The target is a DUF1877 domain-containing protein: MSMIGEYARLTPAELDRAVRDPDWVQEFVNELIEAELDEKPDVPQARCHDVDKAWHALDFLLRRITFPVDIIHGEKDLPQAEDWGYGPPRYLTPERVRVAAEALAITPHHALTEDVSPADLAEADIYPNVIWERGESLDYVTGHYQELVPFFQAAARAGDAMLIWLD

The starting design is a 79-residue minibinder: VASDVDAAFAEFRRLLRRLRRALRLLARLRKKGSKKYGKRTAEIEEIYRELFELYRKLGSDDSARRRIASELNAFFLYI

The two are predicted to dock like this:
């Protein structure tokens, strides 16, 4: 069962519209993803991102260290939004994106995995459990963490909100 | 040298992200019957070639090859 952690940066105006019209933002994000497939923007300009199947492991590790912002599931429901795969999208306000970017900047990836093994993830039944049961490297998870840092920094510098969903 | 490996993995993940998006778009396009279908098929083939070239570039480093295998195993799980 493929579950992908997805992110889209929204300007404050786009967030305001998304809250009032979630069908609009669903189409807007779909078009944005398609455009970026063609445009191949560099990190500062990229508005779309994903962490593949690493979202649950990241959530577990970030909770372990009491990370101050829910960058994996988002913090607010998008009212009346449809199911975008594995639930409706959630979001972070521009202020929460800024707090997250600051926290990411001072949280080295080694801190996430200190004293943690794939067996710990397997025991915690972290998706996808088969990966952790066979002892796959945590470098997969920390690699995705390292990419979130500059992505959130770019969003924070632009004053963007963040839309988050599982697809 | 470490910088080269980190850059290679960042590029590898970017290619995998592009691949997923191209595959999802291709699945939608088959319902529409579009010239874009051929474009996306060609793009997917090019992404596979780029992934293979990058894997070959890292081929003398066993640690890097194990990391790439982990990325691919996770990515292709349930595909």
């Amino acid at each position: 069962m493929s579950m992908i952690g997805e992110y889209a940066r929204l300007t404050p105006a786009e967030l305001d519209r998304a809250v009032r019209d979630p069908d609009w933002v669903q189409e807007f994000v779909n078009e944005l993803i398609e455009a970026e497939l063609d445009e191949k923007p560099d990190v500062p300009q990229a508005r779309c991102h994903d962490v593949d199947k690493a979202w649950h492991a990241l959530d577990f590790l970030l909770r372990r260290i009491t990370f101050p912002v829910d960058i994996i599931h988002g913090e607010k429901d998008l009212p009346q939004a449809e199911d975008w795969g594995y639930g409706p999208p959630r979001y972070l306000t521009p202020e929460r994106v800024r707090v997250a970017a600051e926290a990411l900047a001072i949280t080295p990836h080694h801190a996430l995995t200190e004293d943690v093994s794939p067996a710990d993830l397997a025991e915690a039944d972290i998706y996808p459990n088969v990966i952790w049961e066979r002892g796959e490297s945590l470098d997969y998870v920390t690699g995705h963490y390292q990419e979130l840092v500059p992505f959130f920094q770019a969003a924070a510098r632009a004053g963007d909100a963040m839309l988050i969903w599982l697809d | 040298v470490a910088s080269d490996v980190d850059a290679a993995f960042a590029e590898f993940r970017r290619l995998l992200r592009r691949l997923r998006r191209a595959l999802r778009l291709l699945a939608r396009l088959r319902k529409k019957g579009s010239k874009k279908y051929g474009k996306r098929t060609a793009e997917i083939e090019e992404i596979y070639r780029e992934l293979f070239e990058l894997y070959r570039k890292l081929g003398s480093d066993d640690s890097a090859r194990r990391r790439i295998a982990s990325e691919l195993n996770a990515f292709f799980l349930y595909i």

The site is largely acidic. The binder's first helix lays arginines along the target's Glu6, Asp50, Asp52, Glu147 and Asp167, and its second meets the target helix bearing Glu34, Leu37 and Asp38. Its third helix and tail reach the target's Lys53 and a more hydrophobic patch around Pro128, Ile131 and Tyr140. None of these binders has been made or tested, so structures and outcomes alike are computed.

Does binding survive Ala22 to Phe, Arg24 to Asp, Lys39 to Arg and Glu43 to Lys intact?

Prediction: No, it weakens greatly, and the starting design remains the baseline. Arg24 forms salt bridges with the target's Glu6 and Asp167, whereas Asp24 loses both and is probably repelled. The second helix also gives up contacts with target Glu34, Leu37 and Asp38, so the blame may be shared.

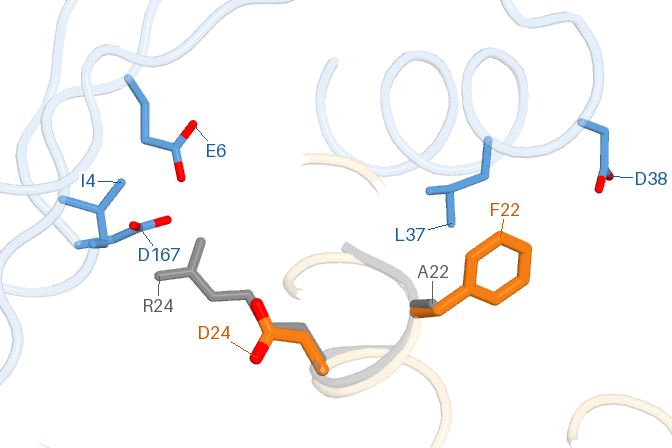
Arg24 to Asp and Ala22 to Phe near target Glu6, Leu37 and Asp167, with old side chains gray, new ones orange and target residues blue. Here and below, any dashes link polar atoms that lie close in one sampled model; the text counts only contacts that most of the models share.

Do Arg24 to Pro and Phe75 to Met render the binder less effective?

Prediction: Yes, far less effective. The variant cannot be placed reliably on the target, so there are no new contacts to read. Proline removes the charge facing target Glu6 and Asp167 and probably disrupts the first helix.

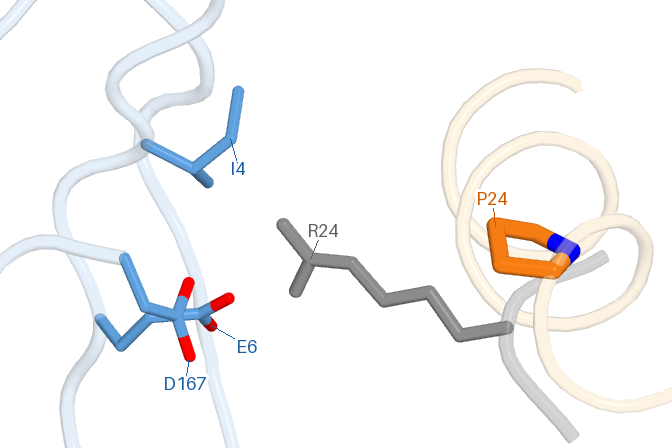
Arg24 to Pro near target Ile4, Glu6 and Asp167.

How does a variant with Arg28 to Leu and Arg67 to Ala compare with the baseline in predicted affinity?

Prediction: It falls short. Arg67's salt bridge to target Asp139 disappears, along with Arg28's faint contact with target Asn30 and Arg24's hydrogen bond to the target's Asp167 backbone. This round cannot separate the two edits.

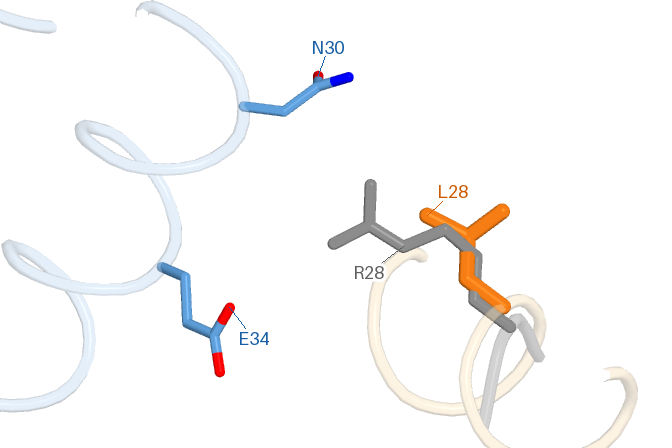
Arg28 to Leu near target Asn30 and Glu34.

Arg40 to Tyr with Glu71 to Leu would impair recognition of the target. True?

Prediction: Not true; recognition improves, and both edits enter the baseline. Tyr40 trades arginine's salt bridge with target Asp38 for a hydrogen bond and packing with target Glu34, still resting against Leu37. Leu71 settles against target Tyr140, which glutamate only grazes. A nonpolar side chain plausibly suits that ring better, though either edit could be responsible.

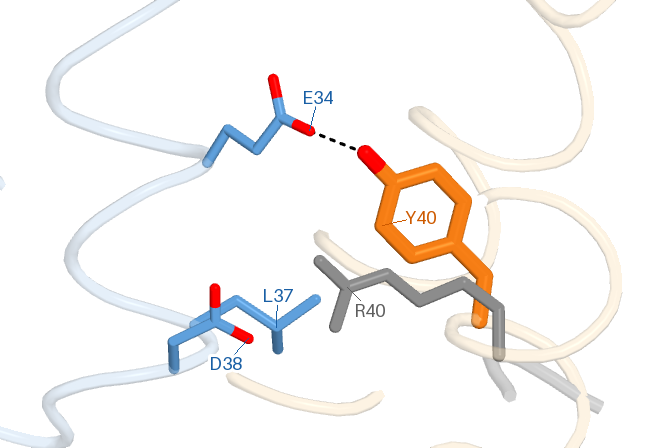
Arg40 to Tyr near target Glu34, Leu37 and Asp38.

Should Ala64 to Ile with Ala74 to Ile be considered a gain-of-binding variant?

Prediction: Yes, it gains binding and becomes the baseline. Ile74 keeps alanine's backbone hydrogen bond to target Lys53 and extends its packing from target Tyr140 to Lys53, Ile131 and Glu136. Filling that space is the likelier explanation, since position 64 makes no lasting target contact, but an indirect effect remains possible.

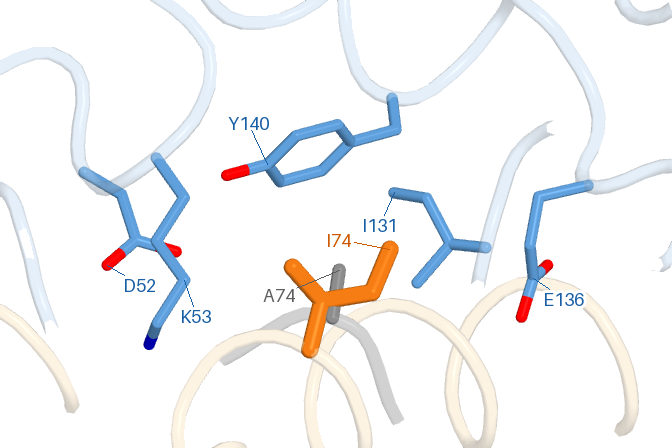
Ala74 to Ile among target Lys53, Ile131, Glu136 and Tyr140.

Does binding survive Asp4 to Glu, Arg21 to Ala, Ile68 to Leu and Ile79 to Gln intact?

Prediction: Yes, and it improves, so all four join the baseline. The contacts do not explain why. Arg21 has a salt bridge to target Glu36 and a hydrogen bond to the target's Cys48 backbone, while Ala21 merely brushes target Ile33. Binder positions 4 and 68 stay out of contact, and Gln79 just reaches target Ser2.

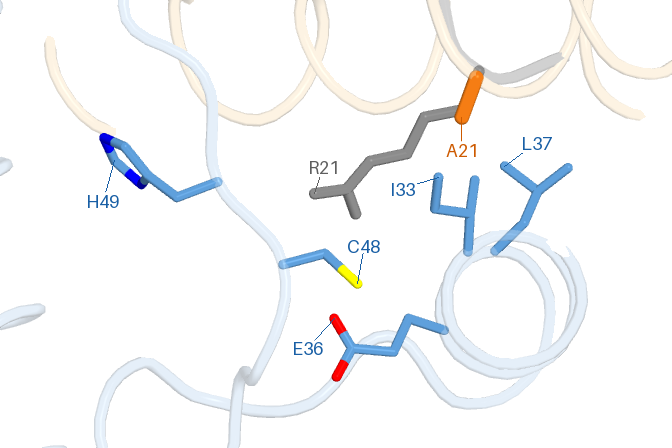
Arg21 to Ala near target Ile33, Glu36 and Cys48.

Do Arg18 to Glu, Arg20 to Trp, Arg24 to Lys and Phe76 to Ser render the binder less effective?

Prediction: Yes, much less effective, and no dependable bound arrangement emerges. In the baseline, Arg20 pairs with the target's Asp50 and Asp52. Bulky, neutral tryptophan cannot replace those salt bridges, which makes it one plausible cause among the four edits.

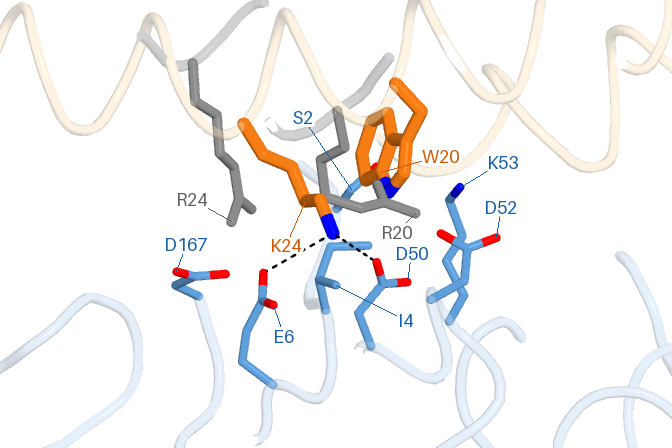
Arg20 to Trp and Arg24 to Lys near target Glu6, Asp50, Asp52 and Asp167.

With Arg17 to Ala, Arg18 to Tyr, Glu43 to Asp and Leu77 to Ile, how does predicted affinity compare with the baseline's?

Prediction: It falls far short. Ala17 loses the salt bridge to target Glu147, and Asp43 loses the one to target Lys40 while sitting near the target's like-charged Asp38. Ile77 gives up target Pro128 and the backbone hydrogen bond to target Lys53. Tyr18 retains arginine's packing partners, so the other edits look more suspect.

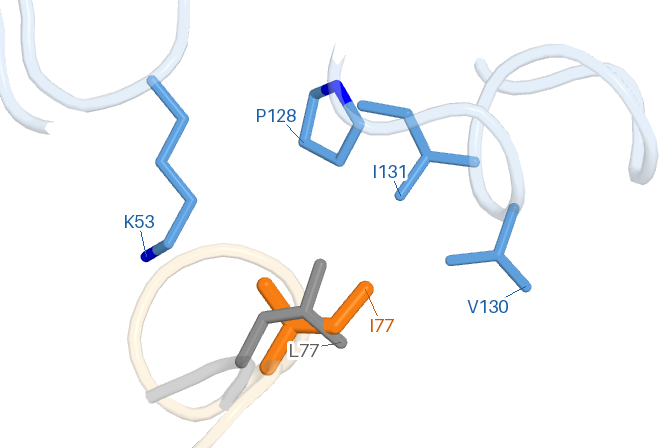
Leu77 to Ile near target Lys53, Pro128 and Val130.

Leu23 to Arg with Arg67 to Gly would impair recognition. True?

Prediction: Not true; recognition stays about steady, and the baseline is unchanged. Position 23 has no stable target contact either way. Gly67 forfeits the salt bridge to target Asp139, which suggests that this pairing is dispensable and that Arg28 to Leu may explain the earlier loss alongside Ala67.

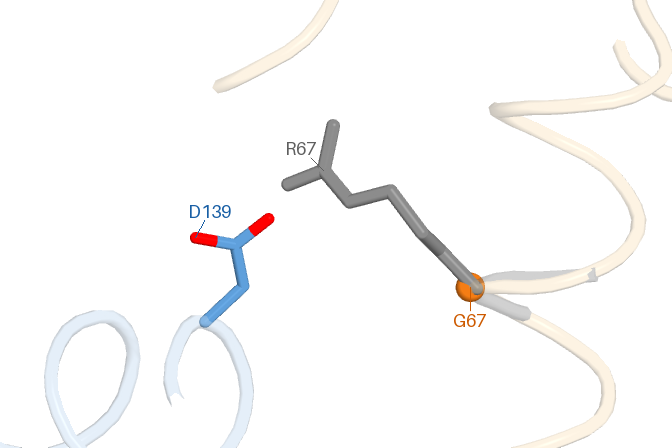
Arg67 to Gly near target Asp139.

Should Arg20 to Leu, Lys36 to Tyr, Lys39 to Ala and Tyr40 to Lys together count as a gain-of-binding variant?

Prediction: No, it loses binding heavily, and the binder shifts on the target. Salt bridges to the target's Asp50, Asp52, Glu34 and Asp38 vanish. The binder's new Lys40 also lands near the target's own Lys40, probably adding repulsion to the lost attraction.

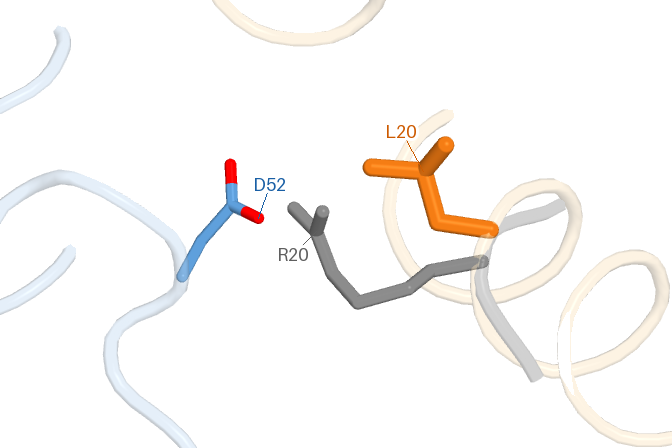
Arg20 to Leu near target Asp52, with the old binder laid onto the new pose.

Does binding survive Leu25 to Val and Tyr78 to Gly intact?

Prediction: Yes, essentially intact, though neither edit is kept. Val25 holds the contact with target Glu34 and adds target Leu37. Gly78 abandons tyrosine's packing against the target's Met1, Ser2, Tyr127 and Pro128. Either those loop contacts are worth little or valine compensates.

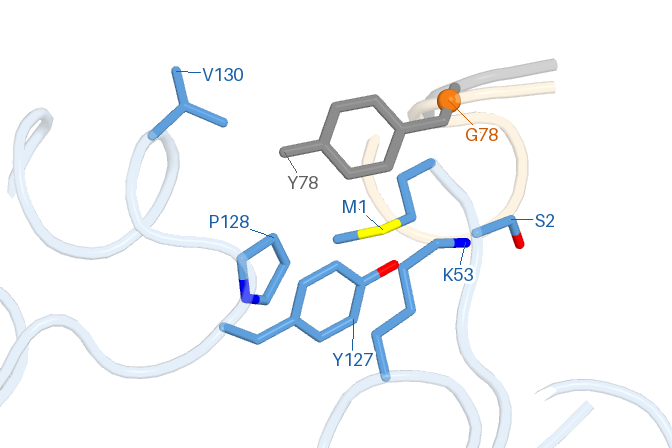
Tyr78 to Gly near target Met1, Ser2, Tyr127 and Pro128.

Do Arg24 to Lys and Leu25 to Val render the binder less effective?

Prediction: No; it is about equally effective, and the baseline stands. Lys24 preserves the salt bridges to target Glu6 and Asp167 without arginine's extra hydrogen bond and packing, while Val25 again reaches target Leu37. Positive charge seems to be the main need at position 24.

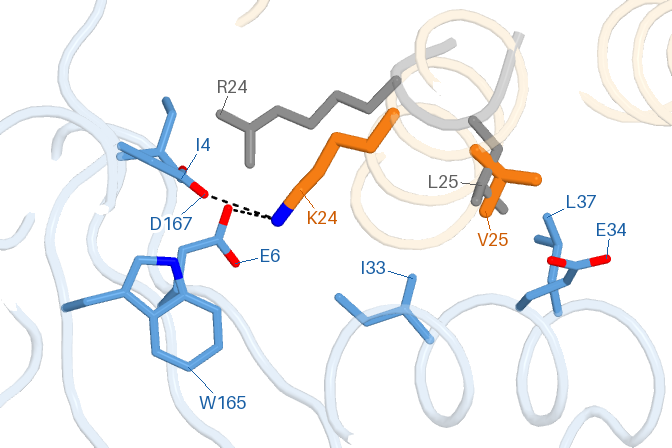
Arg24 to Lys and Leu25 to Val near target Glu6, Glu34, Leu37 and Asp167.

How does a variant with Leu25 to Phe and Lys36 to Leu compare in predicted affinity?

Prediction: It matches the baseline closely and does not replace it. The larger Phe25 covers target Ile33 as well as Glu34, while Leu36 drops lysine's salt bridge to that glutamate. The two effects may cancel, or both may be small.

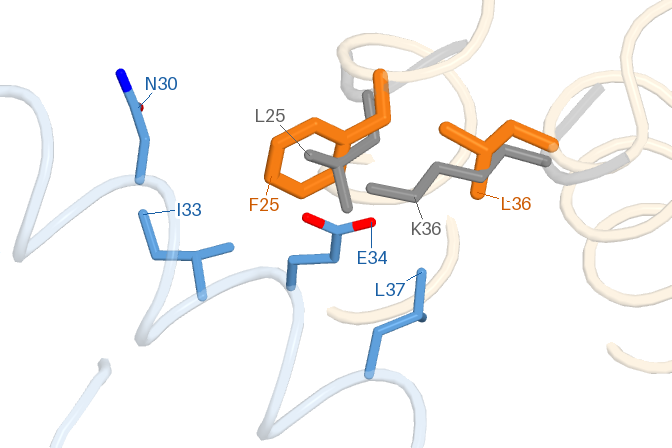
Leu25 to Phe and Lys36 to Leu near target Ile33 and Glu34.

Arg18 to Phe with Glu43 to Leu would impair recognition. True?

Prediction: Not true; recognition holds roughly level, and the baseline stays. Phe18 lies against target Leu37 and Lys40 as arginine does. Leu43 keeps target Leu37 but loses the salt bridge to target Lys40. Packing appears to matter more than charge here.

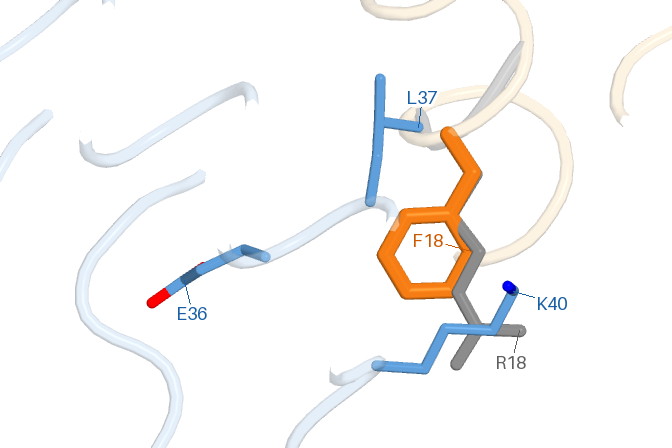
Arg18 to Phe near target Leu37 and Lys40.

Should Arg20 to Ile with Asn73 to Thr be considered a gain-of-binding variant?

Prediction: No, it loses a great deal of binding. Ile20 keeps none of arginine's contacts with target Ile4, Asp50 and Asp52, and the binder's Arg24 loses its bridge to target Glu6. A hydrocarbon probably suits these acids poorly, although Thr73 also surrenders a hydrogen bond to target Arg134.

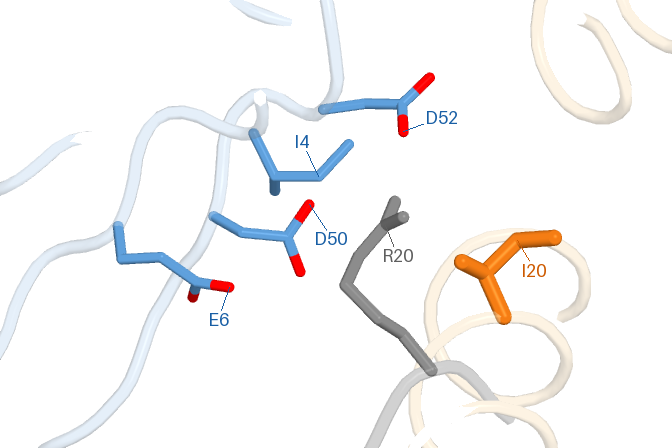
Arg20 to Ile near target Ile4, Asp50 and Asp52.

Does binding survive Arg20 to Lys, Ala22 to Val, Arg28 to Asn and Leu77 to Phe intact?

Prediction: No, it weakens sharply. Lys20 still bridges target Asp50 and Asp52 but lacks arginine's packing. Val22 stays on target Leu37, and Asn28 loses a hydrogen bond to target Asn30. Phe77, perhaps too bulky for leucine's place, comes away from target Lys53, Pro128 and Val130. Lysine therefore cannot be judged alone.

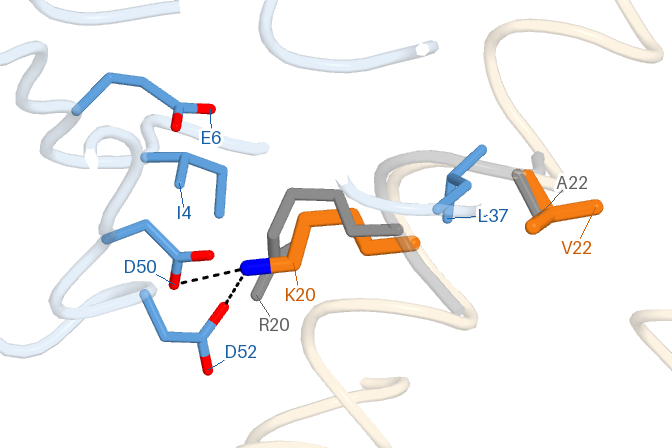
Arg20 to Lys and Ala22 to Val near target Leu37, Asp50 and Asp52.

Do Lys36 to Arg, Phe75 to Tyr, Leu77 to Tyr and Tyr78 to His render the binder less effective?

Prediction: Yes, far less effective. Arg36 and Tyr75 retain their predecessors' interactions, and His78 sheds loop packing much as the tolerated glycine does. Tyr77 still reaches the hydrophobic patch but hydrogen-bonds to target Ser2 instead of Lys53. The binder's Ile74 also stops packing against that lysine and Asn73 releases target Arg134, so a rearranged tail may be the cause.

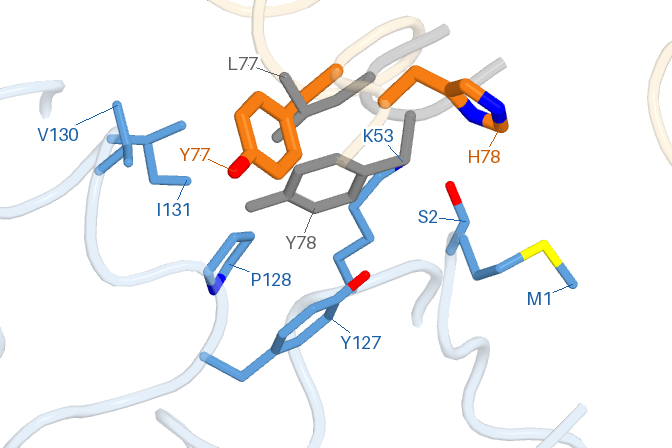
Leu77 to Tyr and Tyr78 to His near target Ser2, Lys53, Pro128 and Val130.

Where does a variant with Arg20 to Gln and Lys39 to Val stand against the baseline in predicted affinity?

Prediction: It falls far below. Gln20 touches target Ile4 and hydrogen-bonds to target Asp52, but cannot form arginine's salt bridges. Val39 loses the bridge to target Asp38. Both edits remove positive charge from an acidic site, and either could account for the loss.

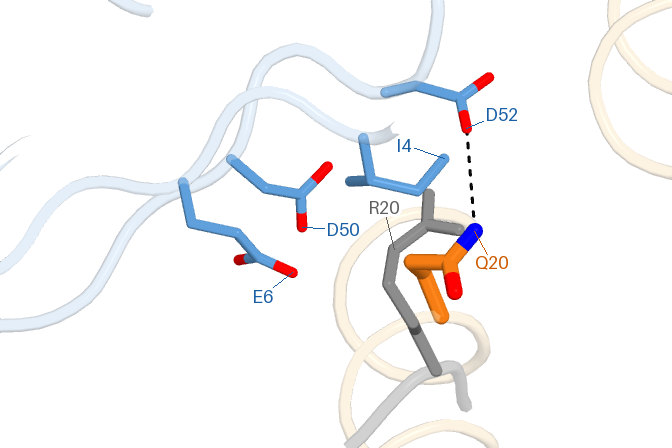
Arg20 to Gln near target Ile4, Asp50 and Asp52.

The best design overall is the baseline from the sixth round, predicted to bind far better than the start. It carries Asp4 to Glu, Arg21 to Ala, Arg40 to Tyr, Ala64 to Ile, Ile68 to Leu, Glu71 to Leu, Ala74 to Ile and Ile79 to Gln.

Its sequence is: VASEVDAAFAEFRRLLRRLRAALRLLARLRKKGSKKYGKYTAEIEEIYRELFELYRKLGSDDSIRRRLASLLNIFFLYQ

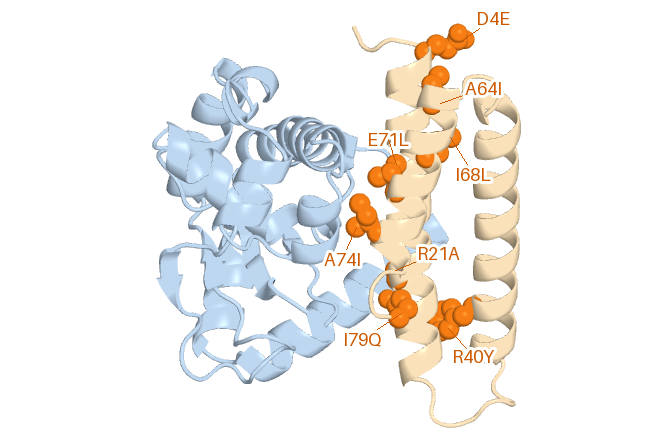
The final complex, with the target pale blue, the binder pale orange and side chains that differ from the start as orange spheres.

What, then, does this target want? The predictions favor positive charge on the first helix, facing the target's acidic strands. Binder position 20 does best as arginine, which both pairs with target Asp50 and Asp52 and packs against Ile4. Every replacement fares far worse, though none is tried alone. Position 24 accepts arginine or lysine opposite target Glu6 and Asp167. The binder's Arg17, Arg28, Lys39 and Asn73 change only in losing combinations, so keeping them is prudent.

The predictions also favor fitted packing: Leu71 and Ile74 against target Tyr140, Tyr40 against target Glu34 and Leu37, and Leu77 against target Pro128 and Val130, with the binder's backbone hydrogen-bonded to target Lys53. Binder positions 18, 25, 36, 43, 67 and 78 each tolerate some change. The things to avoid, on this computed evidence, are a neutral residue at 20, aspartate or proline at 24, isoleucine or an aromatic ring at 77, and stripping several positive charges from the acidic site at once.